The target is ribonuclease VapC from unclassified Candidatus Bathyarchaeota.

Target sequence: MTAMVLDASSLLLLIKSRGPEAANALKDAATVPLAGYEVGNALRTSVQVHHEMAPDTAETTLGNIHTCLKYMKIVDQSSLQAMTETLRTSLKHGLTYYDAAYLAVALSLGAPLITDDRHLAEAARRAGIQTADMASLTA

Starting minibinder sequence: MFSYEPEDVDTENFEEFKKEVKKEILKELEKELEKIKDKKDAEKKIEEYSFLLSVVLTAIQLLYIALQK

In silico complex, binder last:
């Protein structure tokens, strides 16, 4: 049973805000393969744009986040059926295909979607999915 | 101006801090393994601590970045 679906930023915020307590929450959470790509790009941005992380540190951090993802449910979206549902979700709610990937999984699992993206959260609510952001969950 | 170069000493201290956190977590794992005789239960405990370590190291890295600002 899946307690929540996390987008990439919410995954990182959960870990940052909860520390060791995040471990149990992650075991009950789901995300999509896109989250891994977004984490990789966030680390690139930390190195190349914000100059706040050395390249070797980014690689080590990626390894640690990969282990965190390994203990989550990663819902495969590579089948034609999954891609079709994602596209339909995108077109129905005026979302990018990328944002729709998270909502489509939340719909298929019947699980809350945790996101700080207002547009995605509004679409989730219209689709009958409970939503929260990590700031409200950690306040 | 490159704000991260002046932190080389702070960066070295933070890297040492991460090593100490890892050391403490592995020391706790060692204590837990002494209580376990079954091979499969020991392997499961190792996996639990590997996951915990990854979560903790990620958390302190992200906090460190946030506090540098």
């Amino acid at each position: 049973m899946t307690a929540m679906v996390l987008d990439a930023s919410s995954l990182l915020l959960l870990i940052k805000s909860r520390g060791p307590e995040a471990a149990n929450a992650l075991k009950d959470a789901a995300t999509v393969p896109l989250a891994g790509y977004e984490v990789g790009n966030a680390l690139r941005t930390s190195v190349q744009v914000h100059h706040e992380m050395a390249p070797d540190t980014a690689e080590t951090t990626l390894g640690n986040i990969h282990t965190c993802l390994k203990y989550m449910k990663i819902v495969d979206q590579s089948s034609l059926q999954a891609m079709t549902e994602t596209l339909r979700t995108s077109l129905k709610h005026g979302l990018t295909y990328y944002d729709a990937a998270y909502l489509a999984v939340a719909l298929s699992l019947g699980a809350p979607l945790i996101t700080d993206d207002r547009h995605l959260a509004e679409a989730a609510r219209r689709a009958g999915i409970q939503t929260a952001d990590m700031a409200s969950l950690t306040a | 101006m490159f704000s991260y170069e002046p932190e080389d000493v702070d960066t070295e201290n933070f890297e040492e801090f991460k090593k100490e956190v890892k050391k403490e977590i592995l020391k706790e794992l060692e204590k837990e393994l002494e209580k376990i005789k079954d091979k499969k239960d020991a392997e499961k405990k190792i996996e639990e601590y590997s996951f915990l370590l990854s979560v903790v190291l990620t958390a302190i890295q992200l906090l460190y970045i946030a506090l540098q600002k």

All structures and binding outcomes described here are computed predictions rather than measurements.

The first variant changes the binder from E to A at position 47 and A to L at position 59. Should these mutations be made, recognition of the target is predicted to deteriorate sharply, so the starting design remains the baseline. Both sit in the binder's second helix, where E47 makes a backbone hydrogen bond with target Y71 and A59 rests against target I15. The variant cannot be placed reliably on the target, so its contacts offer no explanation.

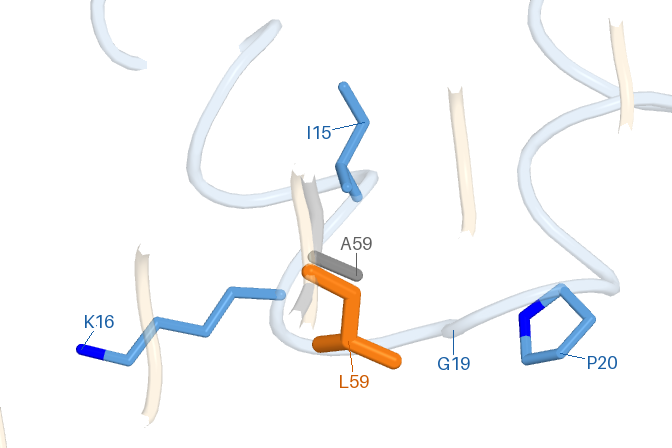
A to L at binder position 59, with the old side chain gray, the new one orange and target I15, K16, G19 and P20 blue. Each close-up shows one of several predicted models, with close polar atoms joined by dashes; the text follows the consensus of the predictions, so the two can differ.

With F to L at position 51 and A to S at position 66, the computed outcome is positive for binding, and both mutations enter the baseline. Binder L51 keeps the phenylalanine's contacts with target A23, K27, C68 and Y71, giving up L26. Where the alanine only grazed target K16, the S66 hydroxyl makes a hydrogen bond. Binder E47 also trades its bond with target Y71 for packing. Either the smaller hydrophobic group or the new polar contact could account for the gain.

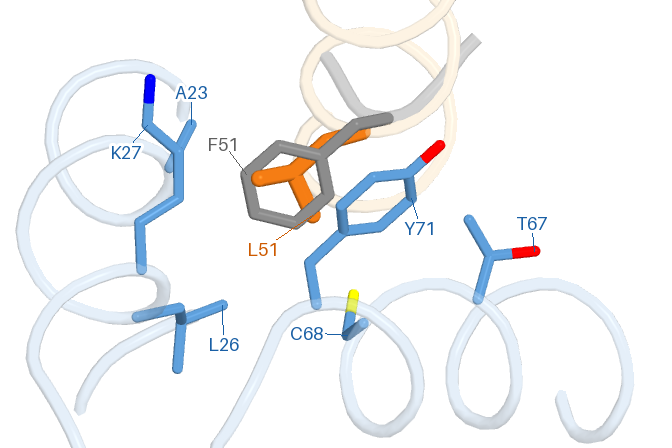
F to L at binder position 51, among target A23, L26, K27, C68 and Y71.

When A to P at position 59 and Q to I at position 61 are introduced, predicted binding is greatly weakened, and neither is kept. In the baseline, binder A59 meets target I15, while Q61 lightly brushes target M53, T57 and T61. No dependable complex emerges for the variant. Proline lacks the backbone NH that sustains a helix and may distort this one, although its effect is not isolated.

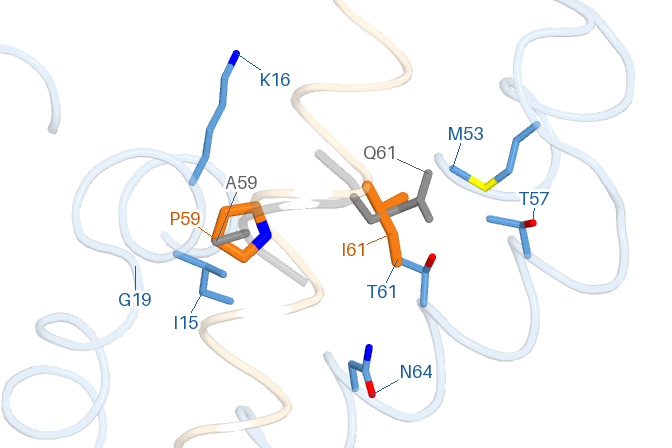
A to P at binder position 59 and Q to I at position 61, near target I15, M53, T57 and T61.

Modelled binding with E to W at position 15, L to Q at position 62 and K to L at position 69 worsens severely, and the baseline stands. These mutations replace a first-helix hydrogen bond partner for target T57, a leucine lying against target L12 and K16, and a terminal lysine paired with target E52. Any of these losses could matter, but the variant's placement is too uncertain to tell.

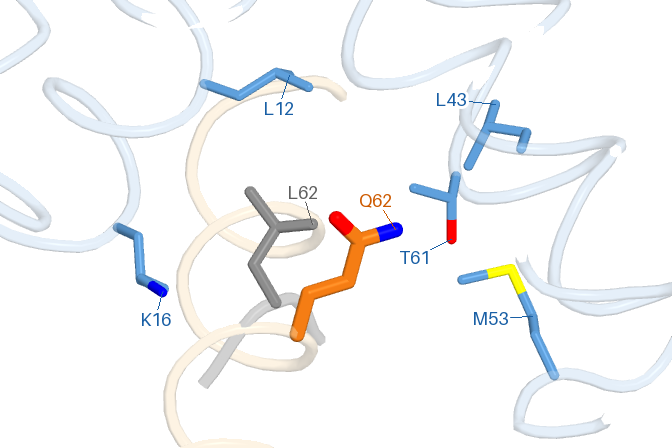
L to Q at binder position 62, overlaid on the baseline pose beside target L12 and K16.

Should E to K at position 15, E to R at position 47 and L to F at position 62 be made, recognition is expected to deteriorate, so they are dropped. Binder K15 loses the hydrogen bond to target T57, while R47 adds a backbone bond with target Y71. Binder F62 touches target K16 and T61 but no longer L12, and binder L57 and I65 leave target N64 and M53, respectively. The rigid ring may fit less well than leucine.

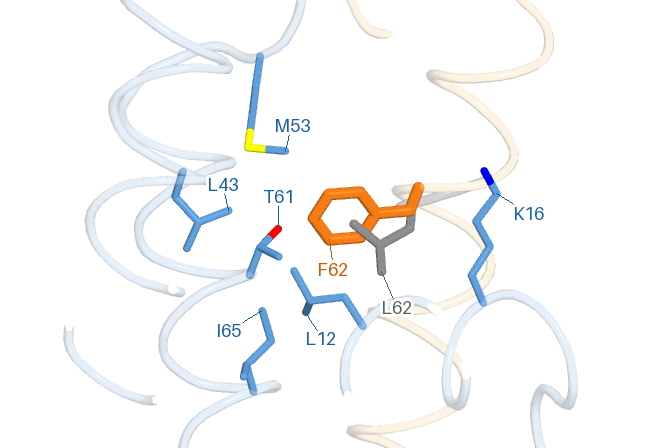
L to F at binder position 62, with target L12, K16, M53 and T61.

For L to Y at position 51 and V to M at position 55, the computed outcome is negative, leaving the baseline unchanged. Binder Y51 lies against target T67 and Y71, abandoning A23, K27 and C68. Binder M55 reaches beyond the valine's partner, target A23, to A22, L26, C68 and Y71. The enlarged side chains, a helical turn apart, may compete for the same surface.

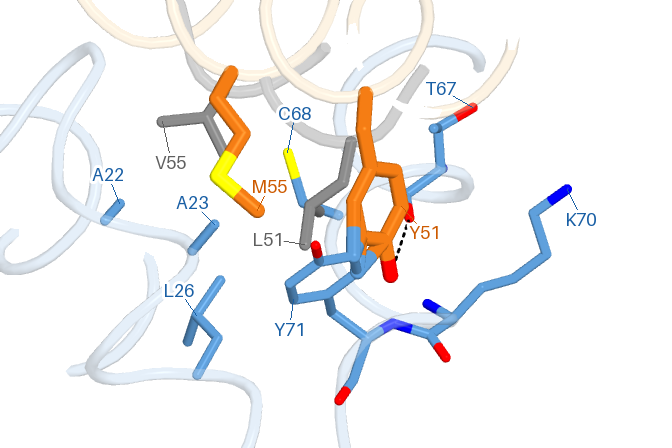
L to Y at binder position 51 and V to M at position 55, with target A23, L26, T67, C68 and Y71.

When A to Q at position 59 and I to V at position 65 are introduced, predicted binding is improved, and this variant becomes the baseline. Binder Q59 retains target I15, extends to K16 and G19, and hydrogen bonds to the K16 backbone. Binder V55 also reaches target G19, and E47 returns from packing to backbone bonding with target Y71. The shorter V65 keeps target E52 but loses M53, and binder L57 leaves target N64. Glutamine, combining reach with a polar tip, is the likelier contributor, though it is not tested alone.

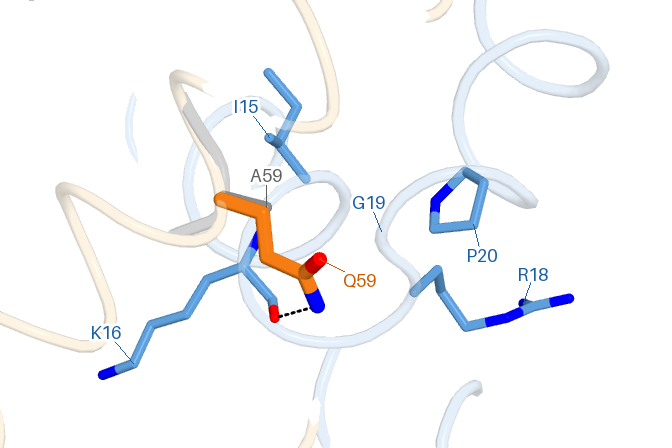
A to Q at binder position 59, beside target I15, K16 and G19.

Predicted binding with E to V at position 15, L to Y at position 51 and L to I at position 62 worsens greatly, and all are discarded. Binder E15 now only skims target T57, whereas L51 and L62 nestle against the target around C68 and L12. Replacing the leucines therefore seems the more probable cause, but there is no trustworthy complex to confirm it.

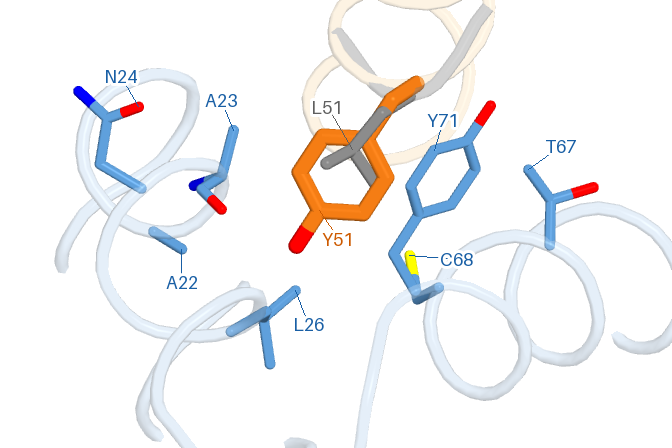
L to Y at binder position 51, overlaid on the baseline pose near target A23, L26, C68 and Y71.

Should S to Q at position 54 and V to H at position 55 be made, modelled recognition will deteriorate sharply, so the baseline is retained. Binder S54 sits against target N64 and T67, and V55 against target G19 and A23. Larger side chains may crowd this close approach, although the variant yields no reliable arrangement to inspect.

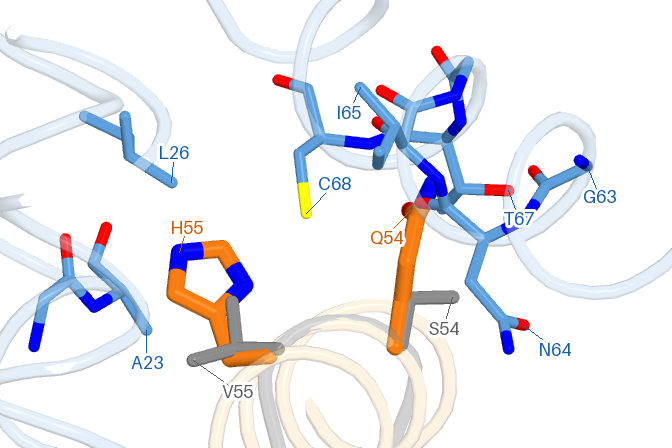
S to Q at binder position 54 and V to H at position 55, overlaid on the baseline pose near target A23, N64, T67 and C68.

With Y to M at position 4 and Y to V at position 64, the computed outcome is strongly negative, and neither is adopted. Neither tyrosine contacts the target consistently; binder M4 remains unengaged, and V64 just reaches target E52. Despite added packing elsewhere, binder S66 loses its hydrogen bond to target K16, and binder K69 its salt bridge to target E52. The effect appears indirect.

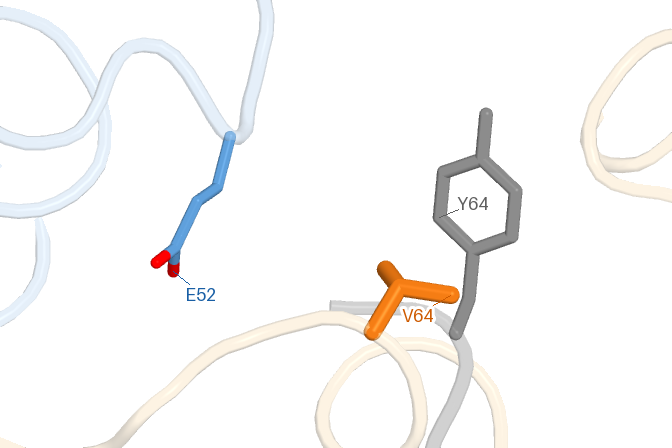
Y to V at binder position 64, near target E52.

When S to D at position 50 and Q to N at position 68 are introduced, predicted binding is severely weakened, and the baseline stays. Where serine scarcely met the target, binder D50 forms a salt bridge with target K70 and both hydrogen bonds to and lies against Y71. Binder position 68, previously free, now grazes target A42, T45 and H50. Among other shifts, binder L63 and S66 lose target K16, which may outweigh the new polar contacts.

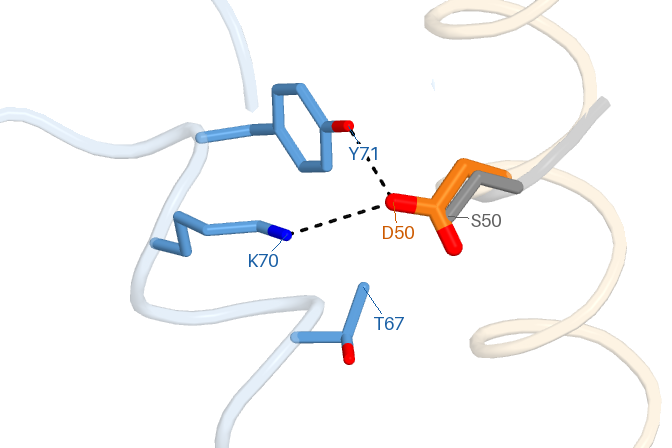
S to D at binder position 50, with target T67, K70 and Y71.

Modelled binding with Y to M at position 4, S to D at position 50 and S to A at position 54 holds roughly level, so the baseline is unchanged. Binder D50 again engages target K70 and Y71, A54 keeps the serine's contacts with target N64 and T67, and M4 finds no lasting partner. The contacts with target K16 survive this time, but nothing in the interface explains why the added bonds bring no net gain.

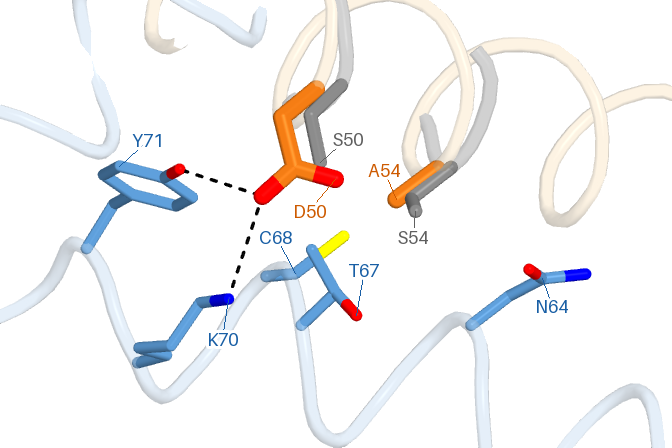
S to D at binder position 50 and S to A at position 54, with target N64, T67, K70 and Y71.

Should V to F at position 55 and Q to W at position 59 be made, recognition is predicted to deteriorate greatly, and the pair is set aside. Binder F55 spreads from target G19 and A23 onto residues including L14, I15, L26 and C68. Binder W59 preserves the glutamine's contacts and adds target P20, which binder L52 loses. The broader contact does not explain the decline, though the bulky rings may strain the fit.

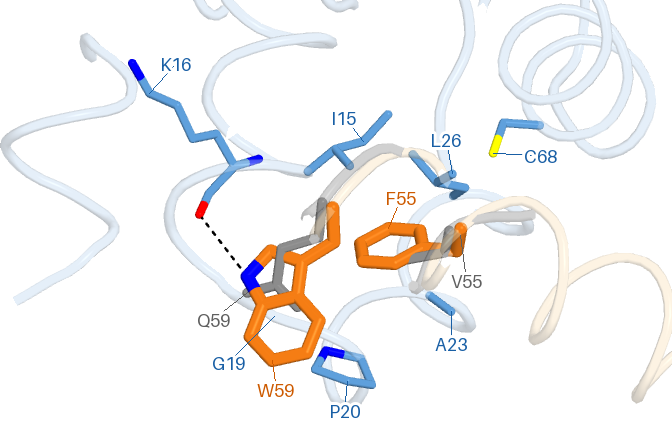
V to F at binder position 55 and Q to W at position 59, with target I15, K16, G19, P20 and A23.

For S to D at position 50, S to A at position 54 and V to I at position 65, the computed outcome is positive, and all join the baseline. Binder D50 pairs with target K70 and Y71, while helix-favoring A54 keeps target N64 and T67. Binder I65 retains target E52 and recovers M53, and binder L57 regains target N64. Since D50 and A54 were neutral alongside M4, the longer isoleucine may tip the balance, although retaining binder Y4 could also matter.

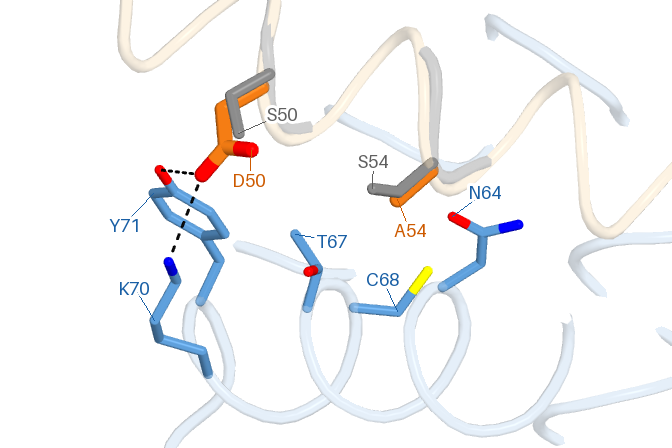
S to D at binder position 50 and S to A at position 54, beside target N64, T67, C68, K70 and Y71.

When E to N at position 15 and I to K at position 65 are introduced, predicted binding is weakened, and neither is retained. Binder N15 loses a marginal contact with target T57. Binder K65 gains a salt bridge with target E52 and a hydrogen bond to S46, but gives up M53. Polar groups must shed water to pair, so these bonds may not repay the lost hydrophobic contact.

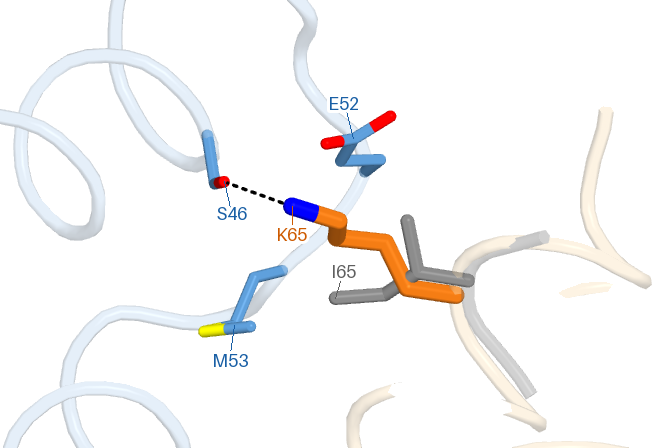
I to K at binder position 65, with target S46, E52 and M53.

Modelled binding with Q to I at position 59 and L to A at position 62 worsens sharply, and the baseline stands. Binder I59 still touches target I15 and G19, but its side chain cannot hydrogen bond to the K16 backbone. Binder A62 falls short of target L12 and K16, and binder L63 also loses K16. The combined retreat from this lysine plausibly explains the result.

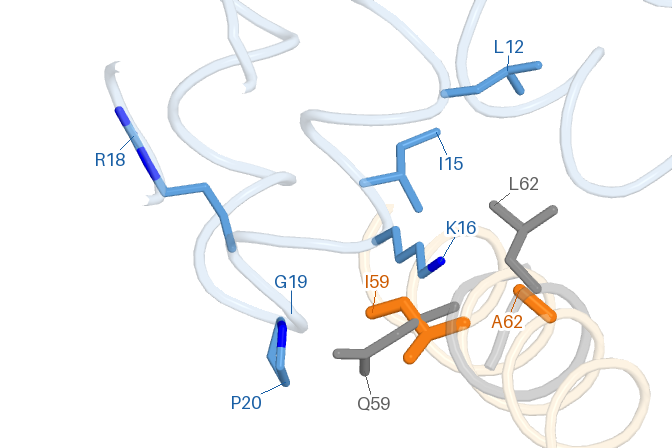
Q to I at binder position 59 and L to A at position 62, with target L12, I15, K16 and G19.

The best design overall carries S to D at position 50, F to L at position 51, S to A at position 54, A to Q at position 59 and A to S at position 66. It is predicted to bind far better than the starting design, with a confidently modelled interface.

Final sequence: MFSYEPEDVDTENFEEFKKEVKKEILKELEKELEKIKDKKDAEKKIEEYDLLLAVVLTQIQLLYISLQK

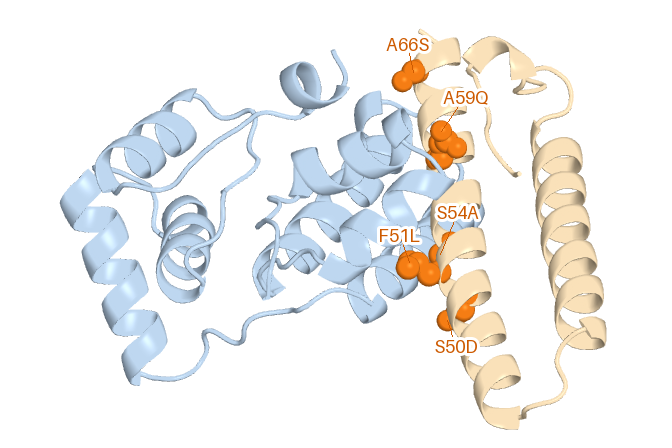
The whole final complex, with the target pale blue, the binder pale orange and side chains that differ from the start as orange spheres.

The predictions favor a binder whose second helix presents small to medium, largely aliphatic side chains. Binder L51 covers target A23, K27, C68 and Y71, compact A54 and V55 approach the target closely, and L52 and V56 meet target P20. Further along, binder T58 rests on target I15 and I65, binder L62 on target L12 and K16, and binder I65 on target E52 and M53. The favored polar residues have specific partners: glutamine at 59 for the backbone of target K16, serine at 66 for the same lysine, and aspartate at 50 for target K70 and Y71, though aspartate does not ensure a gain.

The predictions disfavor variants with tyrosine at 51, bulky residues at 54 or 55, proline or large hydrophobic residues at 59, any tested replacement of leucine at 62, or lysine at 65. Because the mutations come in groups, these preferences are inferences. Across the variants, predicted binding repeatedly suffers when contacts with target K16 are lost, and a larger footprint or an extra salt bridge is no guarantee of improvement.